# Side-chain replacements in a minibinder against a bacterial lipocalin-like protein

The starting design is a helical minibinder of 91 residues, modelled against the strands and loops of a bacterial lipocalin-like domain-containing protein.

Target: MENIVGTWALIKTKAVDANGTPTKTAPFGGTDFIGRVVFTKEGRMSAAITDARGKIPEEESREYSCYAGAYTLKDSTLITKVDACSDPARMGTEQVRTVSFEDGIMVLQPPLRSYGNKPAELRTLWWKKISDI

Starting design: SEERKRRLEELKERLKPLLKKVGYAGAPESELDKFAGDAAAQILMFERLKGVPPDEAVEILIEQAKKSSSLESAYESLWAELVERYGLKSQ

All structures and binding changes described here are a computational model's predictions, and none is measured.

Binder helix 4 supplies most of the interface. Its E72 and E76 form salt bridges with target R113, while Y75, W79 and A80 cover a largely nonpolar patch around target V96, P111 and L112. From helix 2, D38 hydrogen-bonds to target S114, M45 rests on target L112, and R48 reaches target A18 and N19. Target residues are always identified as such; all others belong to the binder.

## Round 1: Y75W

Y75 lies against target P111 and R113 and hydrogen-bonds to the backbone of target L112. With tryptophan here, computed binding goes down, and the starting design remains the running best. The variant cannot be placed reliably on the target. The larger ring may fit this loop poorly.

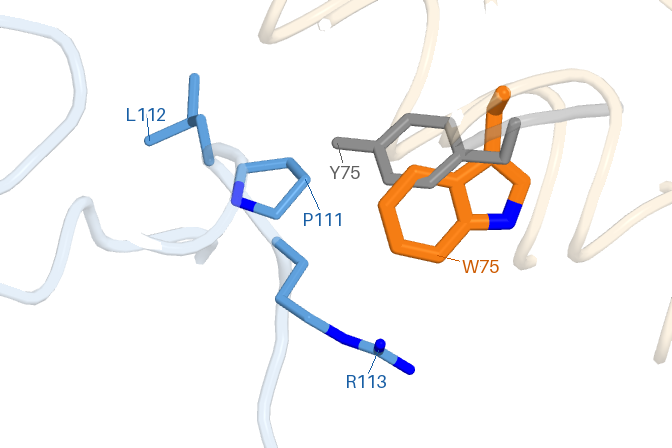
Y75W beside target P111, L112 and R113, with the old side chain gray, the new one orange and target residues blue. Here and below, any dashes link polar atoms that lie close in one sampled model; the text counts only contacts that most of the models share.

## Round 2: S1H and R48I

S1 has no consistent partner, whereas R48 hydrogen-bonds to the backbone of target A18 and touches target N19. The pair is predicted to be deleterious and is dropped. No dependable binding geometry emerges. Isoleucine cannot supply arginine's hydrogen bond, a plausible cause, although neither replacement is tested alone.

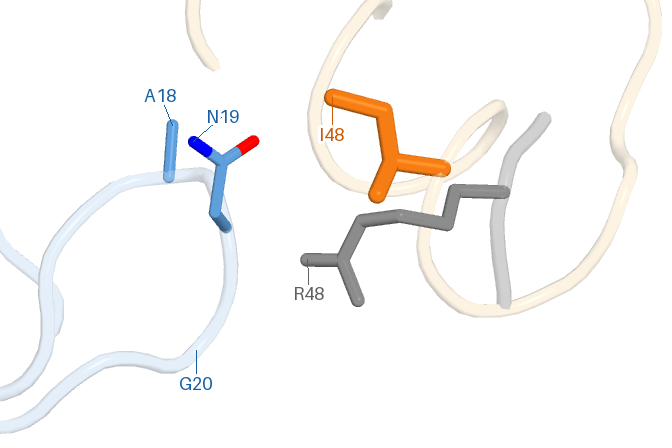
R48I with target A18, N19 and G20.

## Round 3: Q42L

Q42, in helix 2, only grazes target P111 and L112. Computed binding goes up sharply with leucine, and this variant becomes the running best. L42 settles against target L112, and V83 gains contact with target T98. The benefit may come from removing a polar amide from the edge of a nonpolar patch.

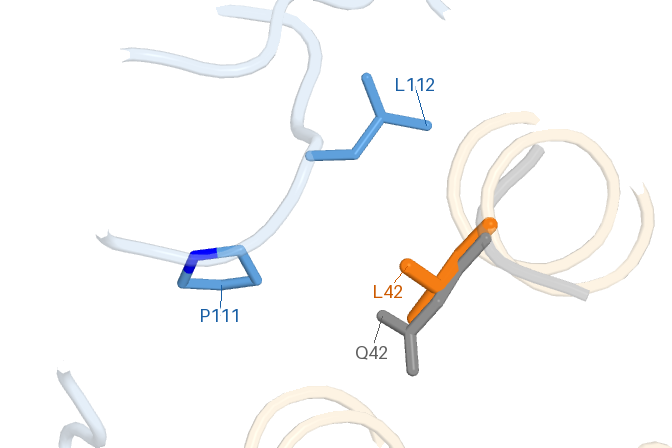
Q42L near target P111 and L112.

## Round 4: L42F and E72F

L42 rests on target L112. In the running best, E72 forms salt bridges with target R90 and R113 and a hydrogen bond with target Q95. The double replacement is far inferior by the score and is discarded. F42 makes little contact, while F72 lies against glutamate's former partners without the polar bonds. Lost charge pairing, excess bulk at 42, or both could be responsible.

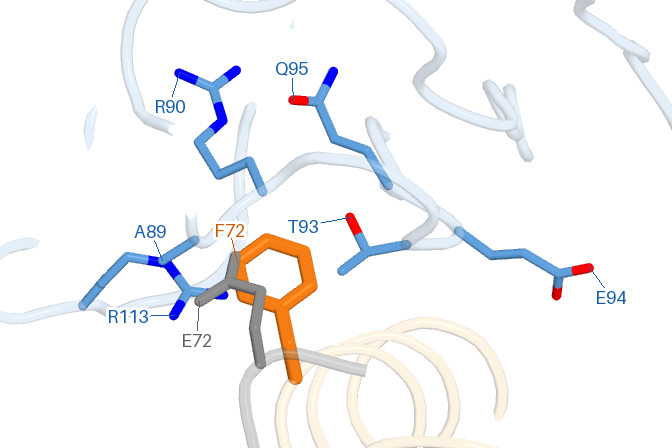
E72F among target R90, T93, Q95 and R113.

## Round 5: S68R

S68 sits in a loop before helix 4 and has no stable target contact. Arginine is predicted to be damaging, so serine stays. R68 forms a salt bridge with target E94, but D38 loses packing against target S114, as does E72 against target R90. These losses may outweigh the new charge pair.

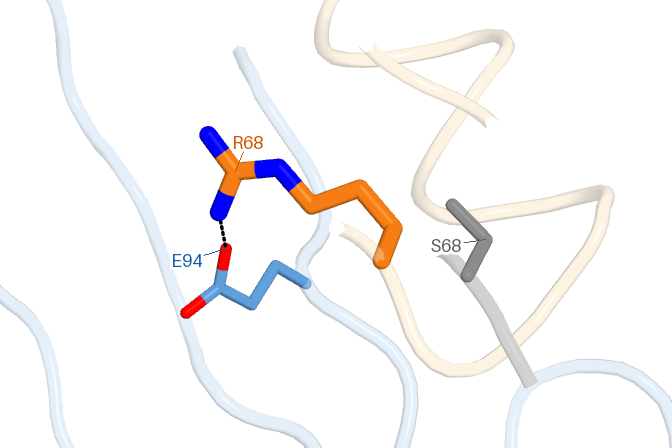
S68R and target E94.

## Round 6: A41L

A41, in helix 2, lightly brushes target A18 and L112. Computed binding goes down steeply with leucine, and alanine is retained. L41 presses against both residues, while E72 loses packing with target R90. The gap may be too narrow to take a larger side chain without disturbing the fit.

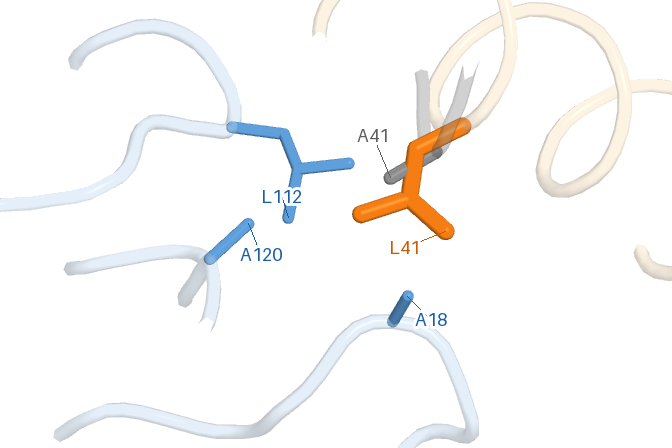
A41L with target A18, L112 and A120.

## Round 7: W79F

W79 lies against target V96, P110 and P111 and hydrogen-bonds to the backbone of that valine. Phenylalanine is predicted to be strongly deleterious and is not adopted. F79 keeps the proline contacts and reaches target T98 but no longer engages target V96. The smaller ring and missing indole NH probably account for the loss.

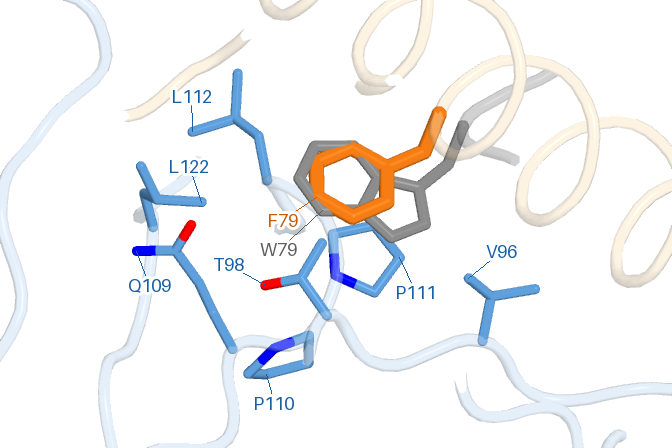
W79F amid target V96, T98, P110 and P111.

## Round 8: D38R and R48F

D38 touches target R113 and hydrogen-bonds to target S114, while R48 holds the backbone of target A18. Together the replacements are far inferior by the score, and both are set aside. The model finds no convincing placement. Both sets of hydrogen bonds are at risk, and R38 may repel target R113, but the effects cannot be separated.

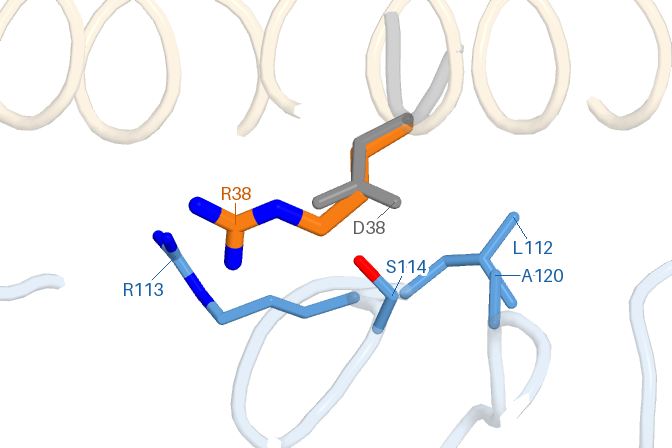
D38R, with the variant laid onto the earlier design's pose, near target L112, R113 and S114.

## Round 9: W79D

Aspartate replaces the tryptophan that covers target V96, P110 and P111. Computed binding goes down by a wide margin, leaving the running best unchanged. The variant's position on the target is uncertain. A short, charged side chain is presumably a poor match for this nonpolar surface.

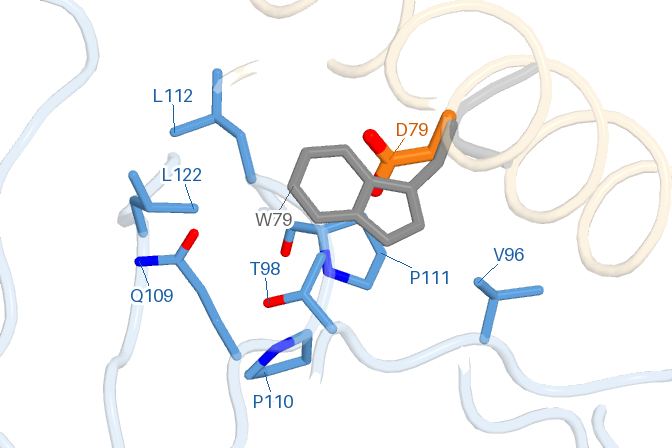
W79D, superimposed on the earlier design's pose, with target V96, P110, P111 and L112.

## Round 10: S70N and S77M

Loop residue S70 skims target T93, and S77 in helix 4 has no regular partner. The pair is predicted to be advantageous and joins the running best. N70 now rests on target T93, M77 lies across target I79, E94 and V96, and S73 hydrogen-bonds to the backbone of target E94. Broader coverage of these strands seems to outweigh the loss of E72's salt bridge to target R90, though neither replacement can be credited alone.

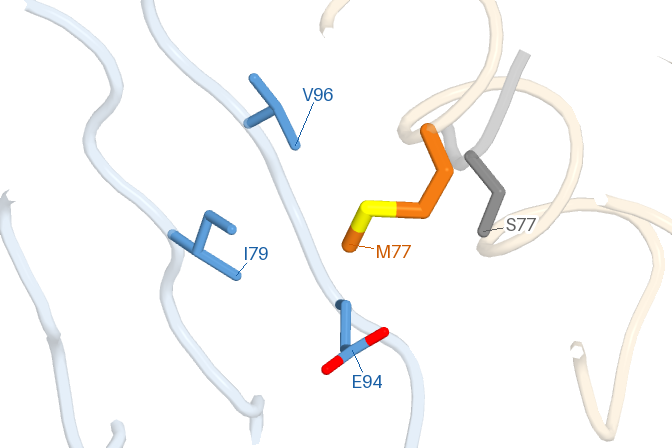
S77M beside target I79, E94 and V96.

## Round 11: E76L

E76 pairs with target R97 and R113 and hydrogen-bonds to the backbone of target V96. Leucine is predicted to be severely damaging, and glutamate is kept. No reliable complex is obtained. Leucine can make none of these polar bonds, which likely anchor the middle of helix 4.

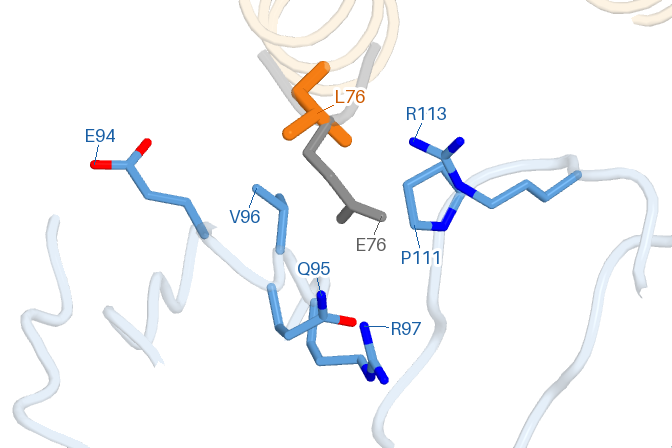
E76L among target Q95, V96, R97 and R113.

## Round 12: L88D

L88, in the C-terminal loop, makes glancing contact with target Q109 and L122. The aspartate variant is inferior by the score and is not carried forward. D88 has no persistent target contact. So small a change in contacts does not clearly explain the result.

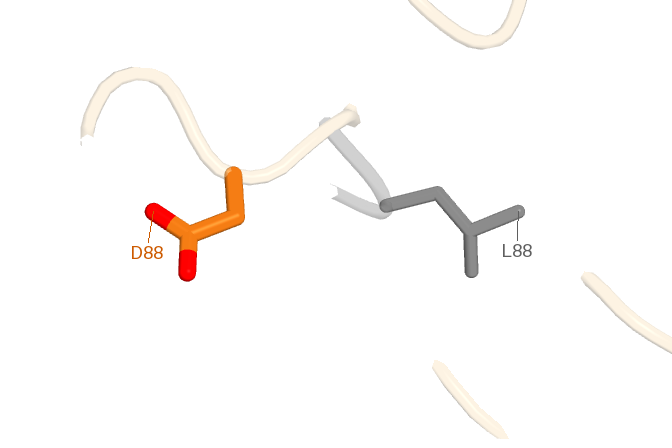
L88D, with the old binder laid onto the new pose and no target residue close enough to draw.

## Round 13: L88V and K89R

Both L88 and K89 sit at the fringe of the interface, just reaching target Q109. Computed binding goes down, and neither replacement is kept. V88 lacks a steady partner, and R89 only brushes target S76. As in round 12, losing leucine may matter, but the contacts offer little evidence.

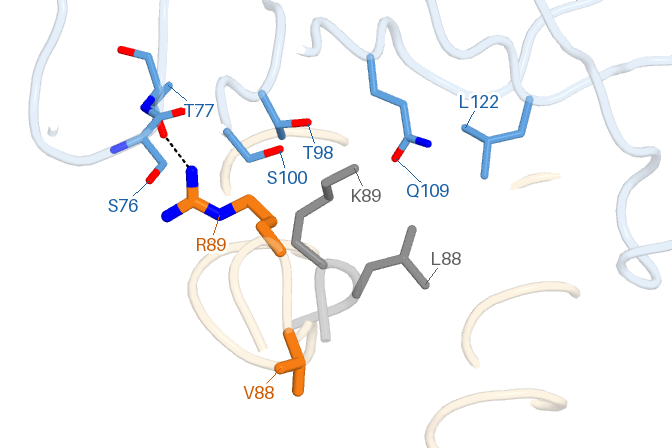
L88V and K89R with target S76, T98, Q109 and L122.

## Round 14: S68R

S68, still without a stable contact, is replaced again, now in a design carrying N70 and M77. This time arginine is predicted to be beneficial and enters the running best. R68 forms the same salt bridge with target E94 as in round 5, without the losses elsewhere. The nearby replacements may let the binder accommodate this pairing more easily.

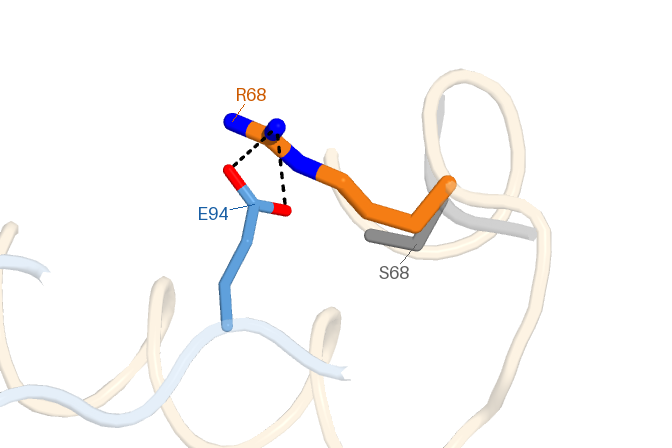
S68R next to target E94.

## Round 15: E72W

E72 touches target T93, hydrogen-bonds to target Q95 and pairs with target R113. Tryptophan is inferior by the score, so E72 remains. W72 lies against target R113 alone. Together with round 4, this suggests that an aromatic ring cannot substitute for a carboxylate at this polar, positively charged site.

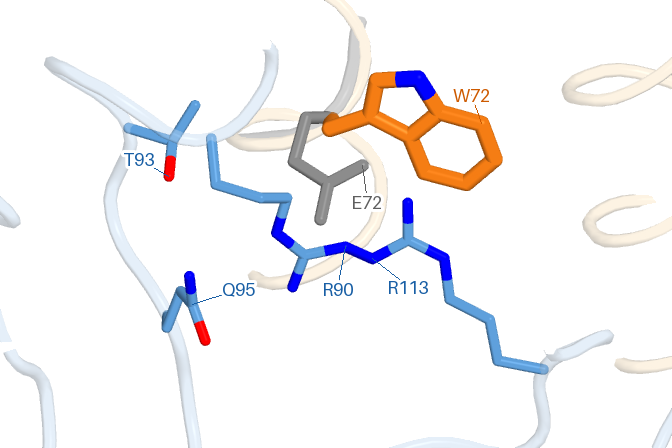
E72W with target R90, T93, Q95 and R113.

## Round 16: Y75M

Y75 hydrogen-bonds to the backbone of target L112 and leans on target R113. Methionine is predicted to be tolerated, with essentially no change, and the running best keeps tyrosine. M75 has no lasting contact, but R4 now meets target N19 and K34 hydrogen-bonds to target S114, which may compensate.

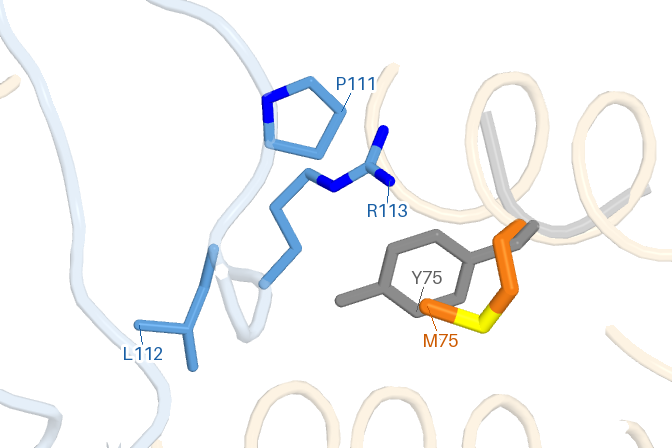
Y75M near target P111, L112 and R113.

## Round 17: L42A

L42, introduced in round 3, sits against target L112. The alanine variant is superior by the score and becomes the running best. A42 scarcely reaches target L112, while W79 gains contact with that residue and loses it with target V96. Leucine's own packing therefore seems dispensable: the earlier gain may reflect removal of glutamine, and a smaller side chain may let neighbors settle.

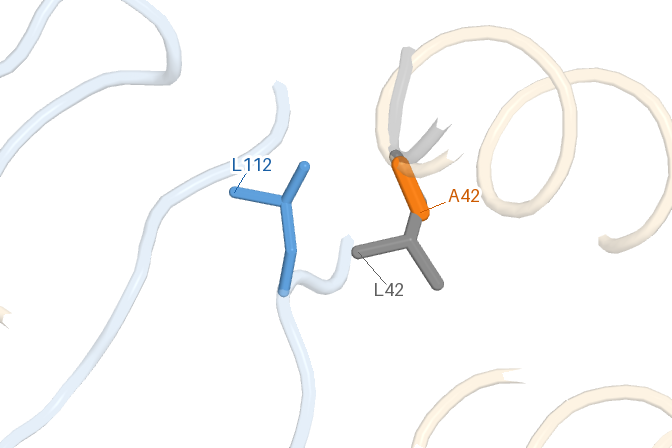
L42A beside target L112.

## Round 18: S90W

S90, near the C terminus, makes marginal contact with target Q109. The replacement is predicted to be neutral, and serine stays. W90 spreads over target V16, G20 and L122. The cost of ordering a flexible tail may cancel the value of this added surface.

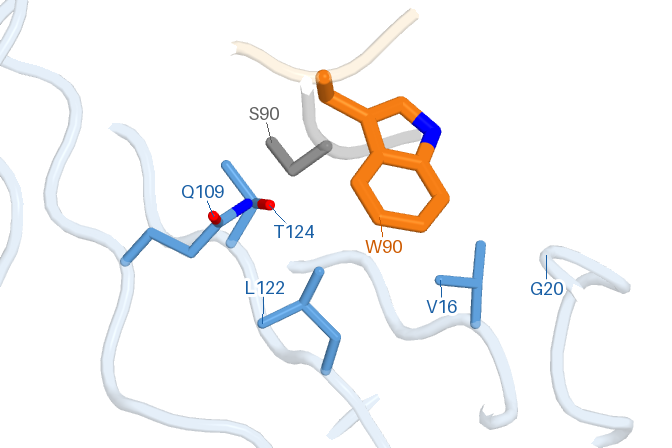
S90W among target V16, G20, Q109 and L122.

## Round 19: Y75M

With A42 in place, Y75 contacts target P111 and still hydrogen-bonds to the backbone of target L112. Computed binding now goes down with methionine, so tyrosine is retained. M75 only grazes target L112, while K34 and D38 gain hydrogen bonds to target S114. The contrast with round 16 suggests that tyrosine matters more once L42 no longer covers this loop.

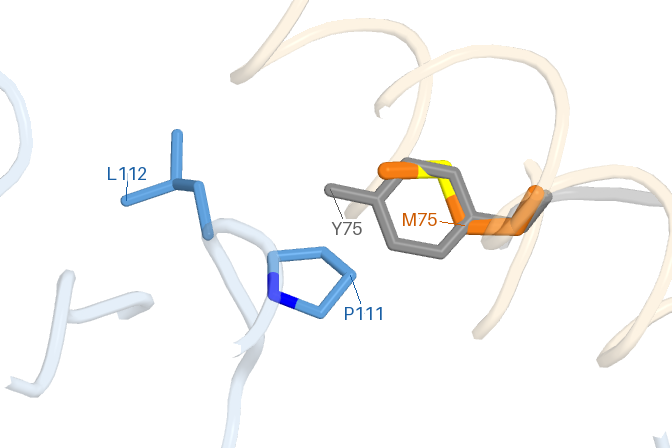
Y75M with target P111 and L112.

## The final design and what the target favors

The best design overall comes from round 17: SEERKRRLEELKERLKPLLKKVGYAGAPESELDKFAGDAAAAILMFERLKGVPPDEAVEILIEQAKKRSNLESAYEMLWAELVERYGLKSQ

It differs from the start by Q42A, S68R, S70N and S77M. Its computed binding is far stronger, and its interface is predicted with confidence.

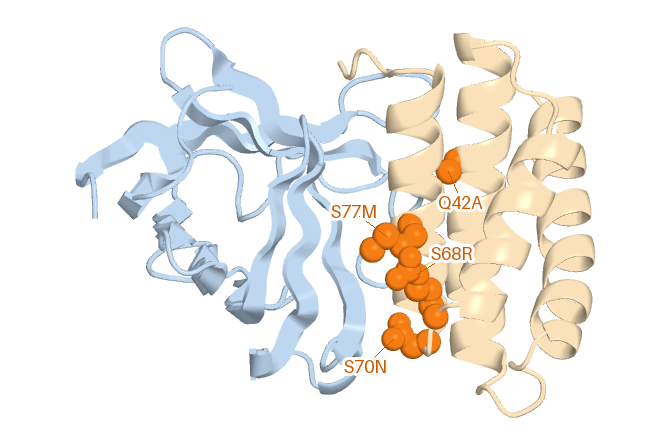
The final complex, with the target pale blue, the binder pale orange and side chains that differ from the start as orange spheres.

The predictions favor an interface carried by helix 4, with glutamates at 72 and 76 facing target R113 and neighboring polar groups. Position 79 calls for tryptophan over the nonpolar patch around target P111, and tyrosine is the best option tried at 75, where it bonds to the backbone of target L112. N70 and M77 together extend coverage of the target's strands, and in their presence R68 usefully pairs with target E94.

On helix 2, the predictions favor small nonpolar side chains at 41 and 42. They also support keeping the hydrogen bonds of D38 and R48, although that evidence comes from paired replacements. In the tail, leucine is preferred at 88, while extra bulk at 90 brings no computed gain. The changes to avoid are hydrophobic replacements for the key glutamates, a smaller or charged residue at 79, tryptophan at 75, and added bulk at 41 beside target L112.